# What does Bacillus subtilis dihydrofolate reductase want from a minibinder?

A phenylalanine surrounded by aliphatic side chains marks this site on Bacillus subtilis dihydrofolate reductase, and charged loops lie on either side. The binder facing it is a helical protein of 63 residues. Nothing here is measured: structures and effects alike are computed.

Target sequence: MISFIFAMDANRLIGKDNDLPWHLPNDLAYFKKITSGHSIIMGRKTFESIGRPLPNRKNIVVTSAPDSEFQGCTVVSSLKDVLDICSGPEECFVIGGAQLYTDLFPYADRLYMTKIHHEFEGDRHFPEFDESNWKLVSSEQGTKDEKNPYDYEFLMYEKKNSSKAGGF

Starting binder: SLFEEYLELARKAFEEYLRTGDKKGAIEALRRIEFLFVQEPDNEEDVYRLEEAFKEYVSKVLQ

Backbone model:
């Protein structure tokens, strides 16, 4: 079962040069809460940006050229390997980057989206998709405060069954 | 302690900024260190303390 987790602004912006244009500590805590105890799937650049495997999660790095910086990770070289590992009922979380979201999107069962109601500047966007293929299952208003100075929501979408036809 | 290890990483990131003047690189490093610490288990009390320290470093970088 493949889930995506990401935060985006009002224009689907997800980052700038391996960084976020916002500071939203409550989203960092949300990410930990949702992904802890599960597999997380990331591209090489995302792992290099993080710099180490995250605790209490199975860290899966997708790359054709593994190296010693991947200690404590499971390294796979293809999307097929990801699909095989994630074929069971347990959630696997795709955590980025932008190219991995694009490549795995046809296989996504759930989207965990933090939507930030603000426009930032950046260069990485979540791929466009047909929202009519997705059902909003839950919505939680984020707490706005001094440390989290934006309006934002934690949204969860599930893919509608008819949208899984055709083999991606 | 794990908290003290993360504080030392933050101090080193700030010291690197003092040597290089690289504001963008410093903010990126501090935010990465914060993210990594938040991901550690059983740390909720220490997260507040770390965020206060990071707020101070970030403020000094942005001056």
């Amino acid at each position: 079962m493949i889930s995506f987790i990401f935060a985006m602004d009002a224009n689907r912006l997800i980052g700038k040069d391996n960084d976020l244009p916002w500071h939203l500590p409550n989203d960092l805590a949300y990410f930990k809460k949702i992904t802890s105890g599960h597999s997380i799937i990331m591209g090489r650049k995302t792992f290099e940006s993080i710099g180490r495997p995250l605790p209490n999660r199975k860290n899966i790095v997708v790359t054709s050229a593994p190296d010693s910086e991947f200690q404590g990770c499971t390294v796979v070289s293809s999307l097929k390997d990801v699909l095989d590992i994630c074929s069971g009922p347990e959630e696997c979380f795709v955590i980025g980057g932008a190219q991995l979201y694009t490549d795995l999107f046809p296989y996504a069962d759930r989207l965990y989206m933090t939507k930030i109601h603000h426009e930032f500047e950046g260069d990485r966007h979540f791929p466009e998709f047909d929202e009519s293929n997705w059902k909003l299952v839950s919505s939680e208003q984020g707490t706005k405060d001094e440390k989290n100075p934006y309006d934002y929501e934690f949204l969860m979408y599930e893919k509608k069954n008819s949208s899984k036809a055709g083999g991606f | 302690s794990l908290f003290e290890e993360y504080l030392e990483l933050a101090r080193k990131a700030f010291e690197e900024y003092l040597r290089t003047g690289d504001k963008k690189g410093a903010i990126e490093a501090l935010r990465r260190i914060e993210f990594l610490f938040v991901q550690e288990p059983d740390n909720e009390e220490d997260v507040y303390r770390l965020e206060e320290a990071f707020k101070e470093y970030v403020s000094k970088v942005l001056q």

Every swap is in the binder. Each variant is built on and compared with the baseline, the best design up to that point.

## Helix 2 across the site

Benchmarked against the baseline, E34F ranks about equal in predicted binding and is not kept. The glutamate hydrogen-bonds to target H23 and touches L28. The phenylalanine gives up the bond but covers H23, P25 and L28, while binder R31 leaves H23 for a salt bridge with target D19. Gains and losses plausibly cancel.

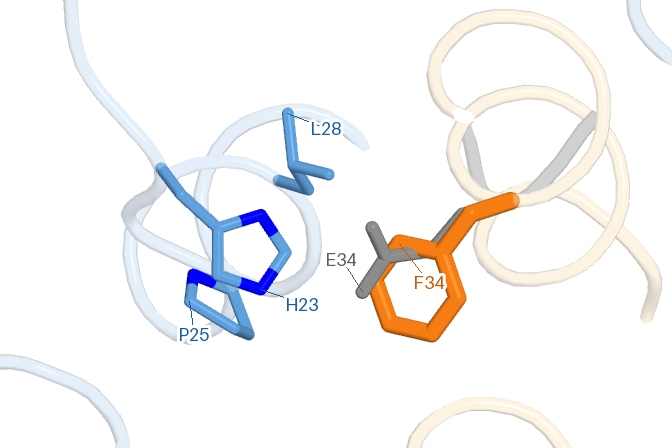
E34F beside target H23, P25 and L28, with the old side chain gray, the new one orange and target residues blue. Only one of the repeated predictions is pictured each time, with dashes for its possible hydrogen bonds; only those that persist from model to model count as bonds in the text.

The R31Q/L36E/Q39V variant is expected to bind far less avidly than the baseline. Beforehand, binder R31 bonds to target H23, L36 rests against target R52, and Q39 hydrogen-bonds to target R57 and the L28 backbone. Valine cannot make those side-chain bonds, but the variant cannot be placed reliably on the target, and no single swap can be blamed.

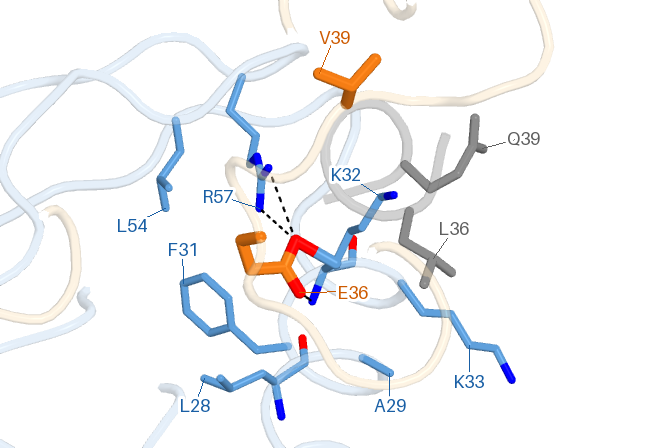
L36E and Q39V near target L28, F31, K32, L54 and R57, with the old binder overlaid on the new pose.

When E28K is introduced, predicted binding improves slightly, and this becomes the baseline. The glutamate sits against target D19, acid beside acid, whereas the lysine only grazes target D17, N18 and D19. With no salt bridge formed, relief of repulsion is the likely explanation.

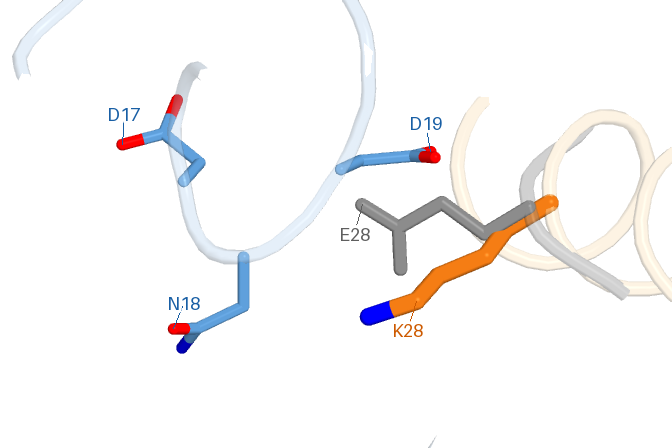
E28K beside target D17, N18 and D19.

## The flanking helices

Bearing E51N in helix 3, the binder is predicted to bind less strongly. The glutamate lies against target P25 and K147, which the shorter, neutral asparagine hardly reaches. Losing both reach and a negative charge near a lysine may account for the drop.

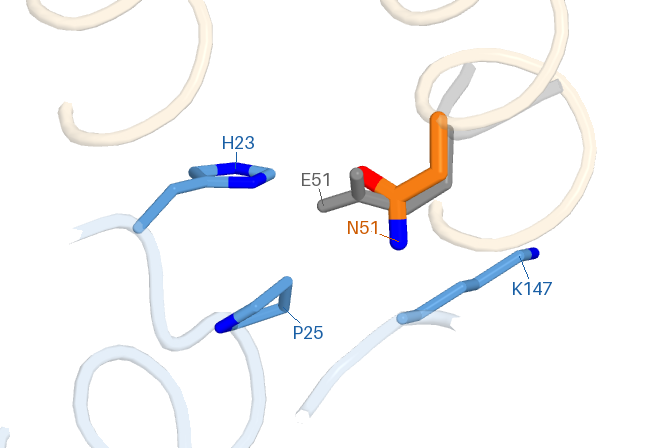
E51N with target H23, P25 and K147.

Y6Q, in helix 1, is predicted to weaken binding greatly. In the current baseline the tyrosine hydrogen-bonds to target R52, while glutamine finds no lasting partner. The ring might also brace the binder's own helices, though the interface contacts cannot show that.

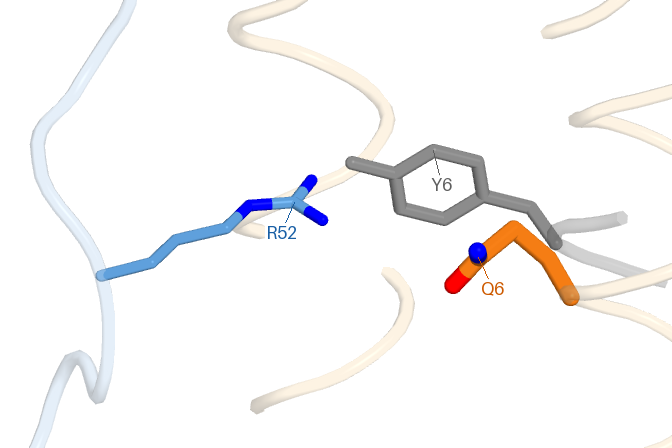
Y6Q with target R52.

## The hydrophobic patch and its rim

Against the target, the F35Y form is expected to perform far worse than the baseline. This helix 2 phenylalanine nestles among target L28, F31, I50 and L54, and tyrosine loses the contact with F31. A hydroxyl is probably costly here because it must shed water without gaining a hydrogen bond.

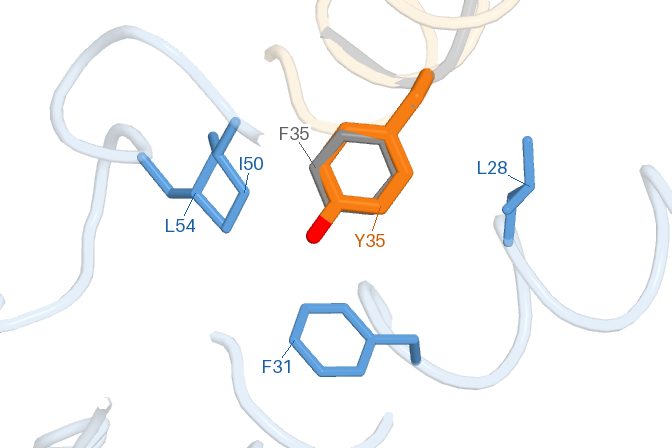
F35Y among target L28, F31, I50 and L54.

E34F, now tried alongside binder K28, ranks level with the baseline for predicted binding and is again set aside. The ring once more trades the hydrogen bond to target H23 for contact with P25. This time binder E51 leaves P25 and bonds to H23, perhaps compensating.

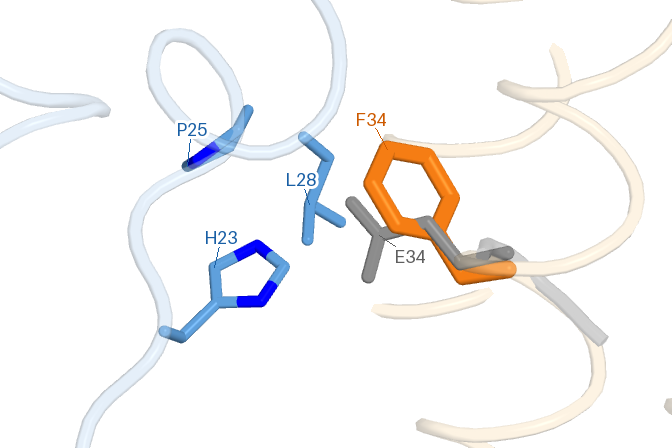
E34F with target H23, P25 and L28.

The R31N/Q39M/E52W variant is predicted to bind less avidly than the baseline. Binder N31 loses the arginine's bond to target H23, and W52 loses the glutamate's salt bridge from helix 3 to target K147. M39 still fits against target F31, K32, L54 and R57 and keeps a backbone bond to R57, but lacks glutamine's side-chain hydrogen bonds. Any of these polar losses could contribute.

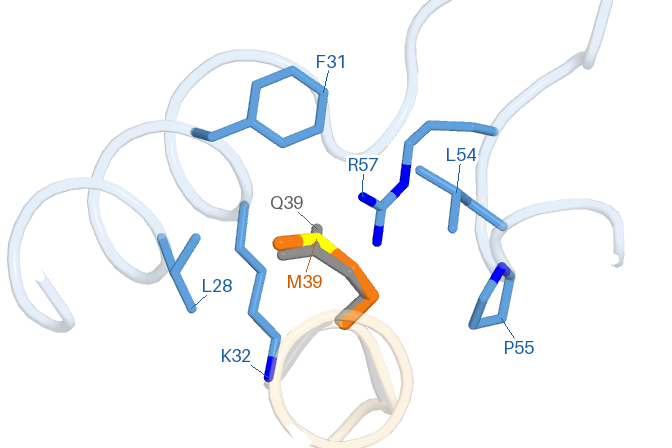
Q39M among target L28, F31, K32, L54, P55 and R57.

When P41N enters the loop after helix 2, modelled binding holds steady, so proline stays. Proline leans on target P55, whereas asparagine makes a backbone hydrogen bond to target K32. Binder E40 takes over at P55 and D42 pairs with K32, while E40 and N43 release their bonds to that lysine. The loop seems able to exchange partners at little cost.

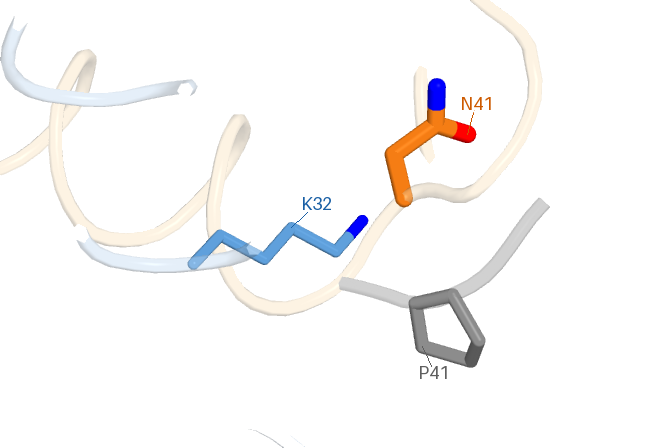
P41N beside target K32, with the old binder overlaid on the new pose.

The Q39D form is predicted to perform far worse than the baseline. Near the end of helix 2, glutamine links the target's L28 backbone to R57 while touching F31, K32 and L54. Aspartate offers only a salt bridge to R57. It is probably too short to span the pocket, and its charge may suit the nonpolar walls poorly.

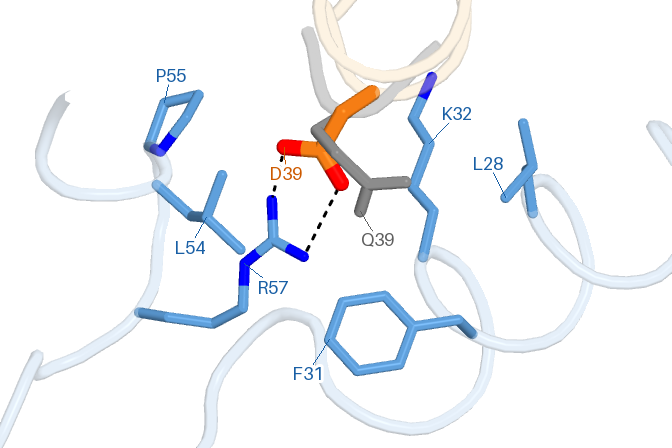
Q39D among target L28, F31, K32, L54, P55 and R57.

## Helix 3 and the target's K147 loop

Compared with the baseline, K55L ranks lower for predicted binding. The lysine only brushes target E146, and leucine only brushes K147, so direct contacts explain little. The cost may be indirect, since binder E52 loses its salt bridge to target K147 and E51 leaves target P25.

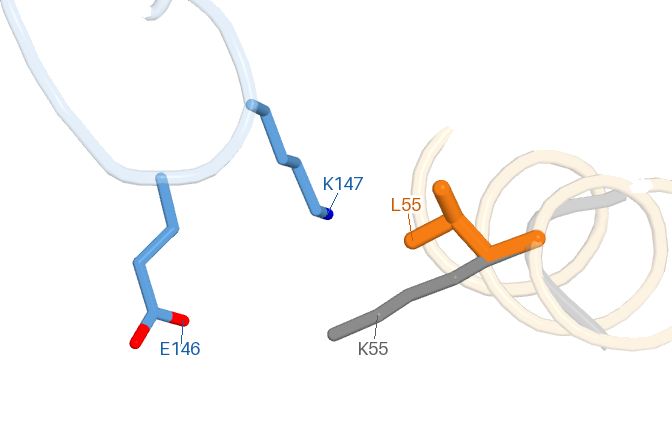
K55L near target E146 and K147.

The Y48D variant is expected to bind slightly more avidly, and it becomes the baseline, with E28K retained. Tyrosine scarcely meets target K147, but aspartate forms a salt bridge with it. Other contacts are unchanged, which points to charge pairing as the reason.

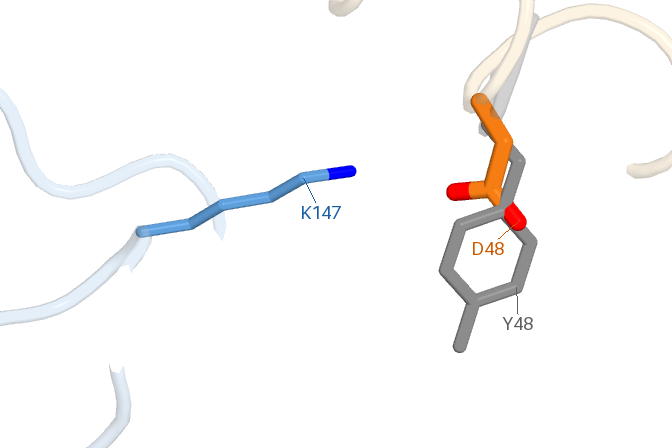
Y48D beside target K147.

## Helix 2 and its neighbors

Bearing R32Q/F35Y/Q39Y, the binder is predicted to bind far less strongly. In the baseline, binder R32 bonds to the backbone of target I50, while F35 and Q39 sit against target F31 and L54. The variant has no dependable bound arrangement, so its contacts are unknown. F35Y is already damaging alone, but the share of each swap here cannot be separated.

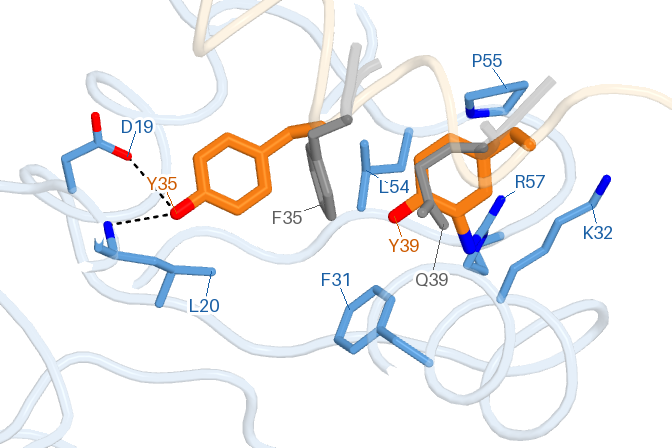
Q39Y and F35Y with target D19, L20, F31, K32, L54, P55 and R57.

E34F/P41S/E51N is predicted to strengthen binding, and all three swaps are kept. Binder F34 drops the glutamate's bond to target H23 and spreads over H23, P25 and L28. N51 gives up target P25 and a salt bridge to K147, bonding to H23 instead. S41 exchanges proline's contact with target P55 for a backbone bond to K32. Elsewhere, binder R31 gains a salt bridge to target D19, and Q39 loses its backbone bond to target R57.

On earlier baselines, E34F alone is neutral and E51N alone is unfavorable. Together they may complement each other, the ring taking over P25 and the amide taking over the H23 bond, while binder D48 holds target K147. That remains an inference, particularly as P41S is never tried alone.

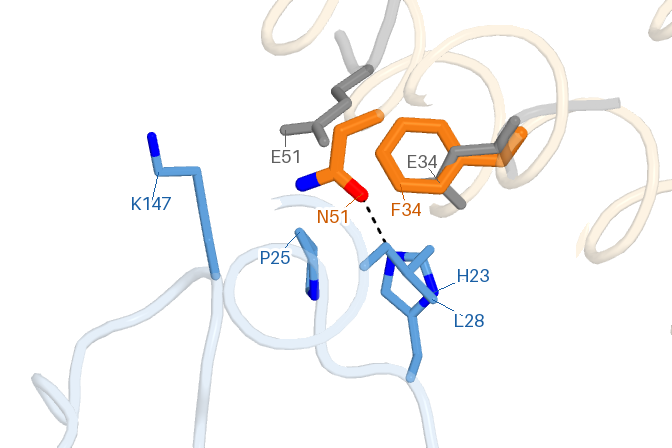
E34F and E51N with target H23, P25, L28 and K147.

## The whole interface

The best design carries E28K/E34F/P41S/Y48D/E51N. It ranks far above the start in predicted binding, and its interface is modelled with confidence.

Final binder: SLFEEYLELARKAFEEYLRTGDKKGAIKALRRIFFLFVQESDNEEDVDRLNEAFKEYVSKVLQ

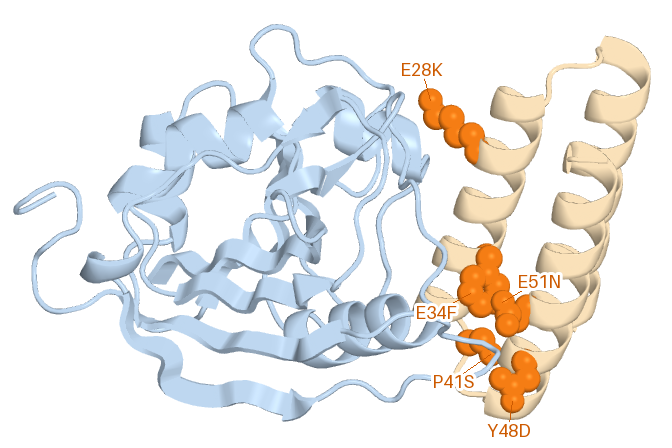
The final complex, with the target pale blue, the binder pale orange and side chains that differ from the start as orange spheres.

The predictions favor a binder anchored by phenylalanine at 35 in the target's L28, F31, I50 and L54 patch, glutamine at 39 bridging the target's L28 backbone and R57, and tyrosine at 6 toward target R52. Around these, they modestly prefer lysine at 28 by the target's acidic loop and aspartate at 48 opposite target K147. Phenylalanine at 34, serine at 41 and asparagine at 51 are favored as a set.

They argue against a hydroxyl on the ring at 35, a short acid at 39, glutamine at 6, leucine in place of K55, and asparagine at 51 on its own. Every variant that replaces binder Q39 is predicted to bind less well, although only Q39D tests that position in isolation.